The target is a bacterial HIT family protein.

Target sequence: MSGPPDKQFMIDCIFCRIASGELEASWVFEGPSAIAFLDLSPINPGHTLVIPRRHVTSFADMDPAEAHALMEVAQRVARCLKATLPGCEGVTLSLADGEVAGQEVPHTHFHVIPRHTNDHFGWRRLGQRAERSDLDATADRIREQLRSL

Starting antibody Fv, numbered sequentially along each chain: VH: QVQLQQSGPGLVKPSQTLSLTCGISGDSISSGVTLLNWLRQSPSRGLEWLGRTAADDPSNNDYAVSMKSRITINPDTSRNQFSLQLNSVTPEDTAVYYCARKSWNWDDPDEPMKDVWGRGTLVTVSS VL: QSVLTQPPSASGTPGQRVTISCSGSSSNIGNYAVNWYQQVPGKPPKLLIYYRGRRPSGVSDRFSGSKSGTSASLAISGLQSEDEADYYCEAWDDSLKAFVFGGGTKLTVL

All structures and binding outcomes here come from computational prediction, not from measurement.

## Heavy 35

What does heavy L35->Y do? It is predicted to impair binding severely. In CDR-H1, the leucine packs against target F9, while the tyrosine variant cannot be placed on the target with confidence. A longer, rigid ring with a polar tip may not fit beside F9.

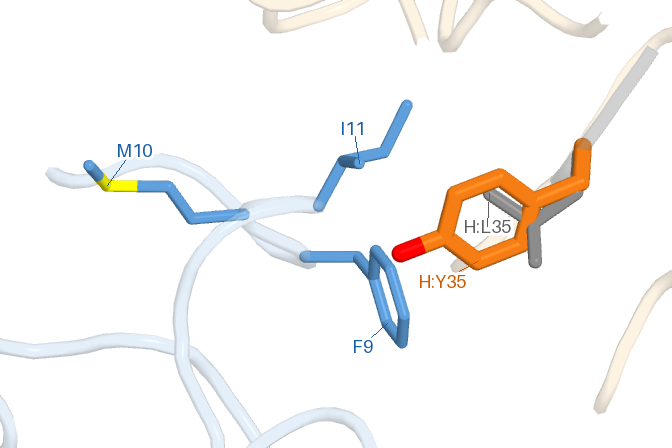
Heavy L35->Y is overlaid on the parent pose near target F9, M10 and I11, with the old side chain gray, the new one orange and the target blue. The close-ups each come from a single predicted structure, whose polar contacts are dashed; the discussion ignores those that don't recur across predictions.

## Light 31 and 32

How does light N31->Y + light Y32->H fare? It comes out far behind in the prediction. In the parent sequence, these CDR-L1 residues lie along a target loop: N31 forms a backbone-to-backbone hydrogen bond with target E24, and Y32 rests on target E22 and L23. The variant has no reliable binding mode. Added bulk at 31 or a smaller ring at 32 could unsettle this pairing.

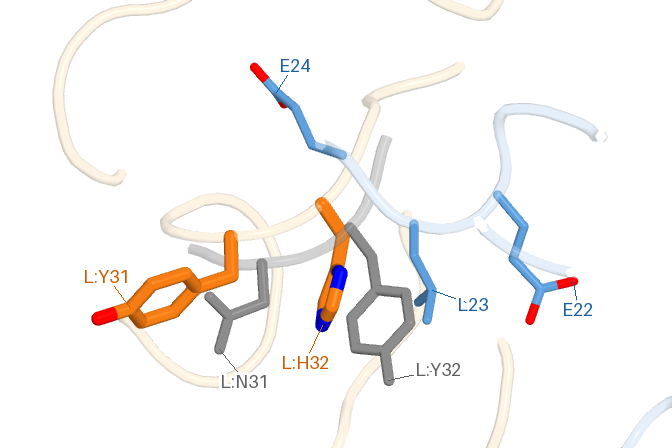
Light N31->Y + light Y32->H appears with target E22, L23 and E24.

## Heavy 60 and light 33

What follows from heavy N60->D + light A33->G? Predicted binding is much weaker. Heavy N60, in CDR-H2, hydrogen-bonds to target D12, and light A33 pairs backbone to backbone with target E22. The variant's placement is uncertain. Aspartate would set one negative charge against another, and glycine could loosen CDR-L1, but the two effects cannot be separated.

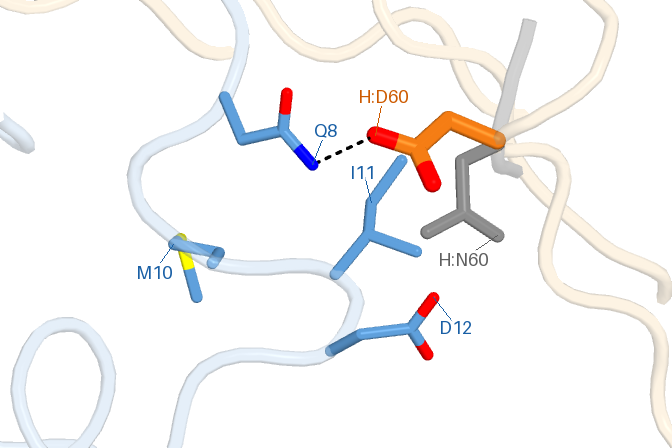
Heavy N60->D is shown with target Q8, M10, I11 and D12.

## Light 51

What is the effect of light Y51->W? It is expected to hurt a great deal. This CDR-L2 tyrosine lies against target G21 and hydrogen-bonds to target E30, whereas tryptophan yields no dependable complex. Glycine lets a ring come very close to the target backbone, so the larger indole may have no room.

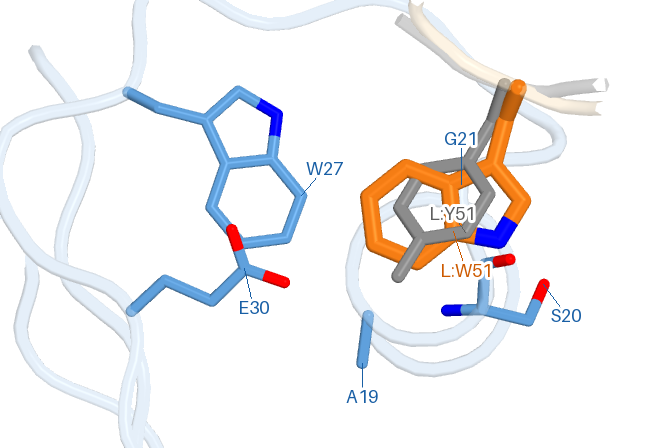
Light Y51->W is drawn with target A19, S20, G21, W27 and E30.

## Light 32 and 54

Where does light Y32->K + light R54->T land? It falls well behind in the prediction, with no settled position on the target. The variant gives up both the ring covering target E22 and L23 and the CDR-L2 arginine that forms a salt bridge with target E30. Lysine might seem suited to this acidic stretch, but it lacks a flat packing face, and threonine cannot replace the arginine's reach or charge.

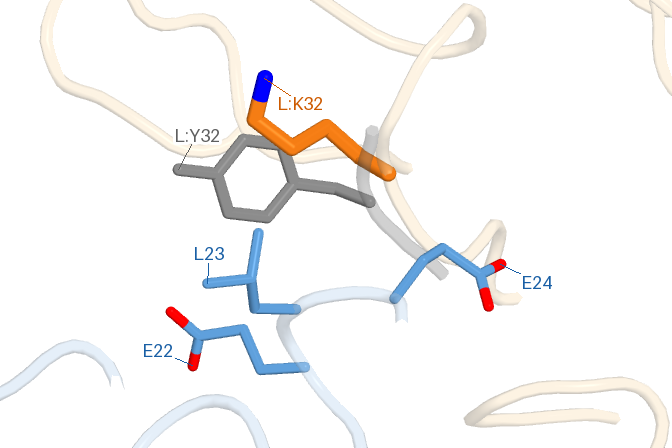
Light Y32->K is overlaid on the parent pose beside target E22, L23 and E24.

## Heavy 32 and 106, light 32

What about heavy G32->T + heavy W106->F + light Y32->F? The combination is predicted to diminish binding sharply. Heavy G32 only grazes target Q8, heavy W106 in CDR-H3 packs against target P32 and R53, and light Y32 covers target E22 and L23. The variant's contacts are too uncertain to read. Both aromatic changes look mild, yet each removes surface and a hydrogen-bond donor, while threonine may restrict a backbone shape that glycine allows.

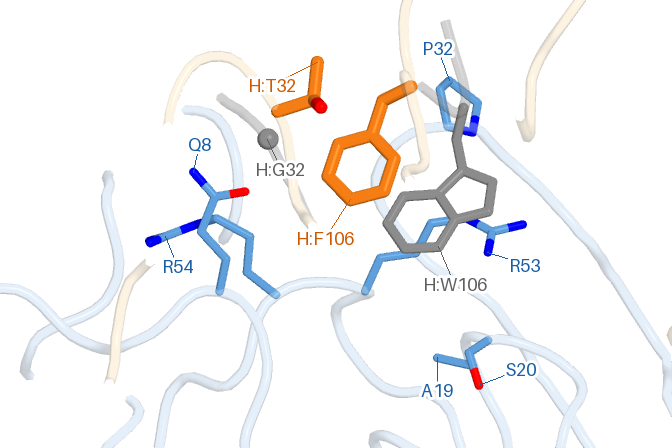
Heavy G32->T + heavy W106->F is overlaid on the parent pose with target Q8, A19, S20, P32, R53 and R54.

## Heavy 54 and light 99

How does heavy A54->I + light F99->R compare with the parent sequence? Its predicted binding is far weaker. Heavy A54 sits against target I11, and light F99, in CDR-L3, against target E22. No trustworthy arrangement emerges for the variant. Isoleucine may overfill the space at I11, and arginine, though opposite in charge to E22, would add a positive charge near target R17.

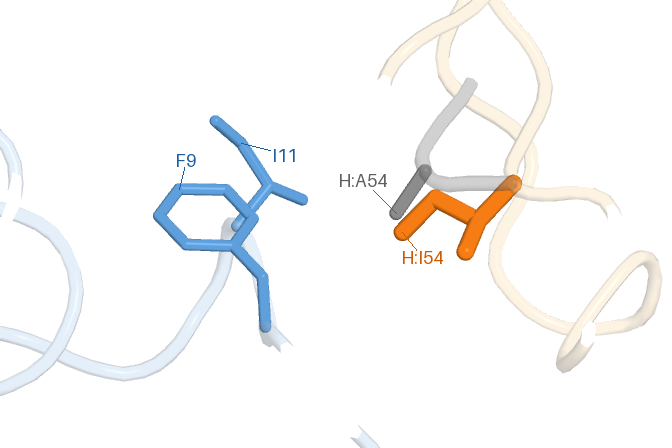
Heavy A54->I is shown beside target F9 and I11.

## Heavy 35 and light 31

What does heavy L35->I + light N31->D do? It is predicted to improve binding and becomes the parent sequence. Heavy I35 still packs against target F9, and light D31 keeps the backbone hydrogen bond to target E24, which needs no particular side chain. Both substitutions preserve size, unlike the tyrosines tried at these positions.

Elsewhere, heavy R52 gains packing against target I11, while heavy D62 loses its salt bridge to target R17 and heavy W104 its hydrogen bond to the backbone of target S20. A subtle reseating may be responsible, but the contacts do not clearly explain the gain or assign it to either substitution.

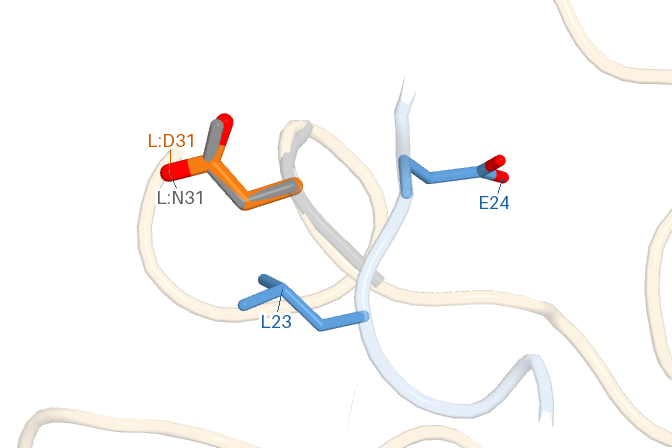
Light N31->D appears with target L23 and E24.

## Heavy 56, light 32 and 99

What comes of heavy D56->G + light Y32->V + light F99->W? It is expected to hurt considerably. In the parent sequence, heavy D56 lies against target K7 and Q8 and hydrogen-bonds to the Q8 backbone, while both light-chain rings contact target E22. The variant finds no convincing fit. Glycine removes the side chain at 56, valine offers less cover than tyrosine, and tryptophan may crowd E22.

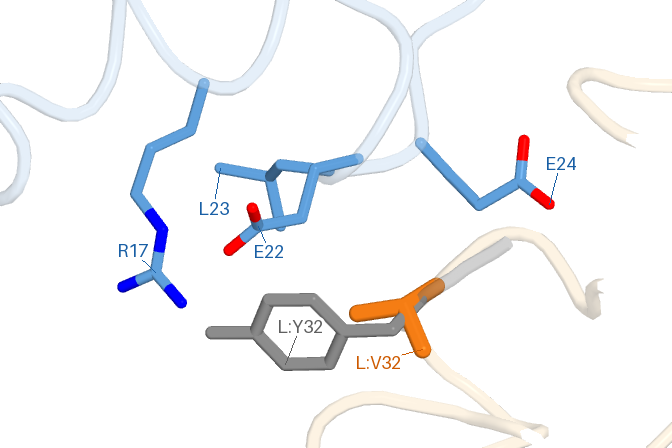
Light Y32->V is overlaid on the parent pose with target R17, E22, L23 and E24.

## Heavy 54 and light 99 again

How does heavy A54->V + light F99->H fare? Predicted binding drops steeply. The original residues touch target I11 and E22 respectively, and the variant cannot be reliably positioned. Valine, like isoleucine, branches close to the backbone, which suggests that space at heavy 54 is tight. Both substitutions came with a change at light 99, however, so the cause remains open.

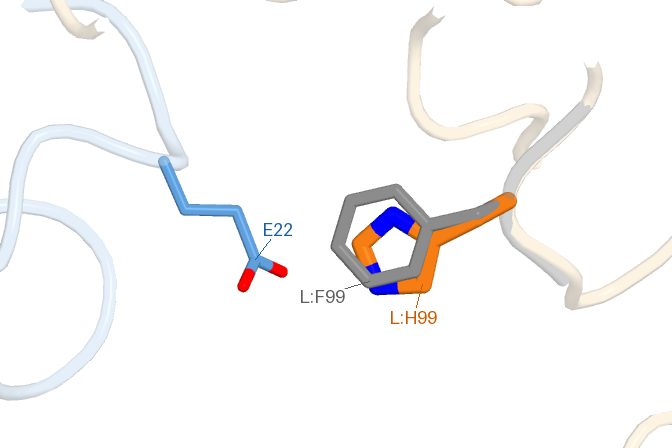
Light F99->H is overlaid on the parent pose next to target E22.

## Heavy 56 and 106

What happens with heavy D56->Y + heavy W106->E? It is predicted to impair binding greatly, leaving the complex poorly defined. Tyrosine puts a large ring where a short acid meets target K7 and Q8. Glutamate could in principle pair with target R53, but it probably cannot replace the broad indole surface against that residue and target P32.

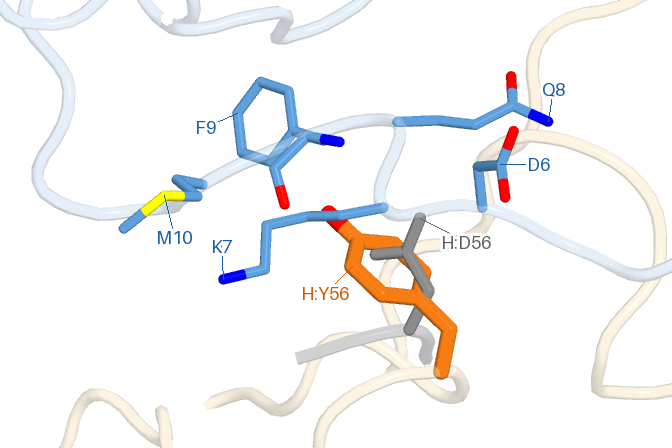
Heavy D56->Y is overlaid on the parent pose with target D6, K7, Q8, F9 and M10.

## Heavy 32 and light 32

Where does heavy G32->E + light Y32->R come out? It is far behind in the prediction, with no credible placement. Glutamate adds bulk and charge where glycine only brushes target Q8, and arginine replaces the ring on target E22 and L23. Every variant lacking light Y32 has done poorly, which suggests the tyrosine matters, although it has never been changed alone.

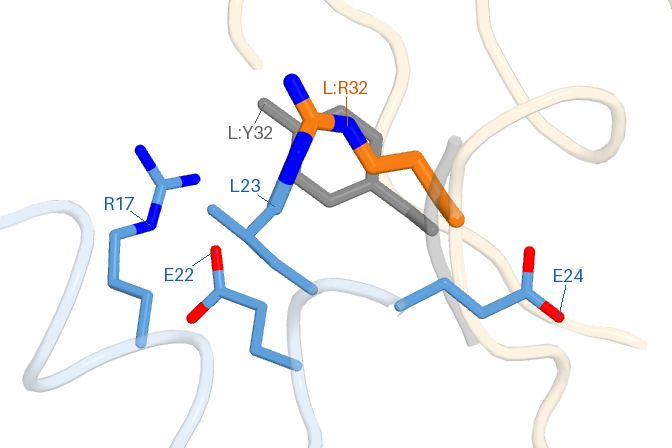
Light Y32->R is drawn with target R17, E22, L23 and E24.

## Light 51 again

What is the effect of light Y51->H? It is expected to help, and the variant becomes the parent sequence. Histidine packs against target G21 just as tyrosine does. The tyrosine's hydrogen bond to target E30 is already absent in the parent, so the swap does not sacrifice it. The contacts alone do not explain the gain, but together with the tryptophan result it suggests that a compact ring fits best here.

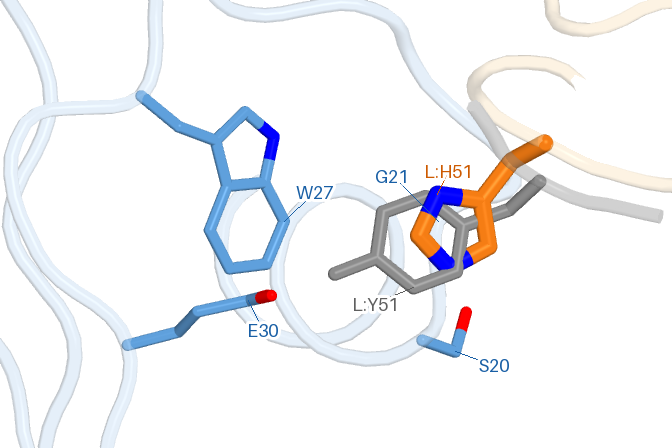
Light Y51->H is shown with target S20, G21, W27 and E30.

## Heavy 61, light 92 and 99

How does heavy N61->S + light W92->Y + light F99->G fare? It is predicted to boost binding and is carried forward. Heavy S61, like the asparagine, only skims target I11. In CDR-L3, Y92 keeps the tryptophan's packing against target R17 and also reaches target E22, while G99 makes no lasting contact.

Removing the phenylalanine may make room for Y92 to take over at E22, room that arginine, tryptophan and histidine at 99 would not provide. No substitution here is tested alone, so the credit is shared.

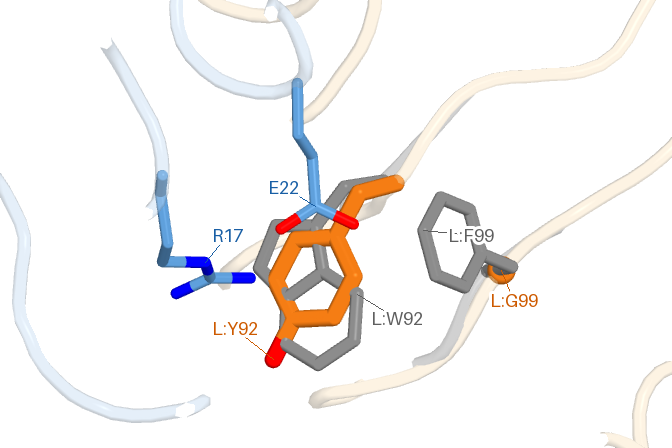
Light W92->Y + light F99->G appears with target R17 and E22.

## The resulting design

The best design combines heavy L35->I + heavy N61->S + light N31->D + light Y51->H + light W92->Y + light F99->G. Its predicted binding is much stronger than that of the starting antibody, and its interface is modelled with confidence.

Its sequence: VH: QVQLQQSGPGLVKPSQTLSLTCGISGDSISSGVTILNWLRQSPSRGLEWLGRTAADDPSNSDYAVSMKSRITINPDTSRNQFSLQLNSVTPEDTAVYYCARKSWNWDDPDEPMKDVWGRGTLVTVSS VL: QSVLTQPPSASGTPGQRVTISCSGSSSNIGDYAVNWYQQVPGKPPKLLIYHRGRRPSGVSDRFSGSKSGTSASLAISGLQSEDEADYYCEAYDDSLKAGVFGGGTKLTVL

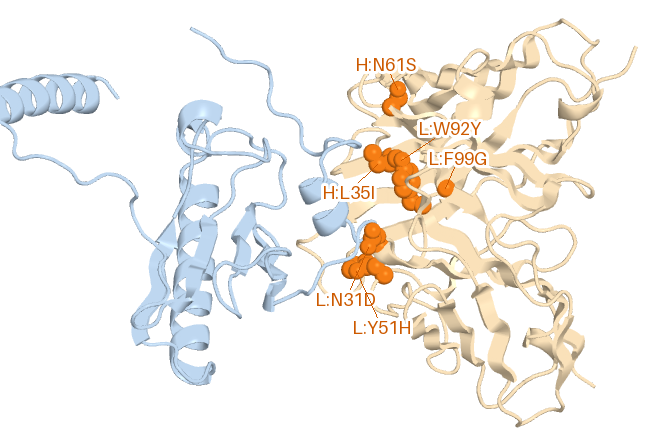
The whole complex shows the target in pale blue and the antibody in pale orange, with side chains that differ from the start as orange spheres.

## What this target wants

Along the target loop from K7 to I11, the predictions favor modest hydrophobic side chains with polar neighbors. Heavy V33 and I35 cover target F9, heavy N60 hydrogen-bonds to the loop's backbone, and heavy D57 pairs with target K7. In CDR-H3, heavy W104 meets target S20, and heavy W106 spans target A19, S20, P32 and R53.

At target G21 to E24, they favor close backbone pairing through light D31 and A33, tyrosines at light 32 and 92, a compact histidine at light 51, and glycine at light 99 alongside Y92. The target's glutamates call for positive partners: heavy R52 for E22, light K67 for E24, and light R52 and R54 for E30.

The predictions argue most directly against tyrosine at heavy 35 and tryptophan at light 51. Less certainly, since these changes came in combinations, they disfavor enlarging heavy G32 or A54, placing an acid at heavy 60, and replacing heavy D56, heavy W106 or light Y32. Overall, they favor keeping the salt bridges and backbone pairing while using side chains of similar or smaller size at the tight spots.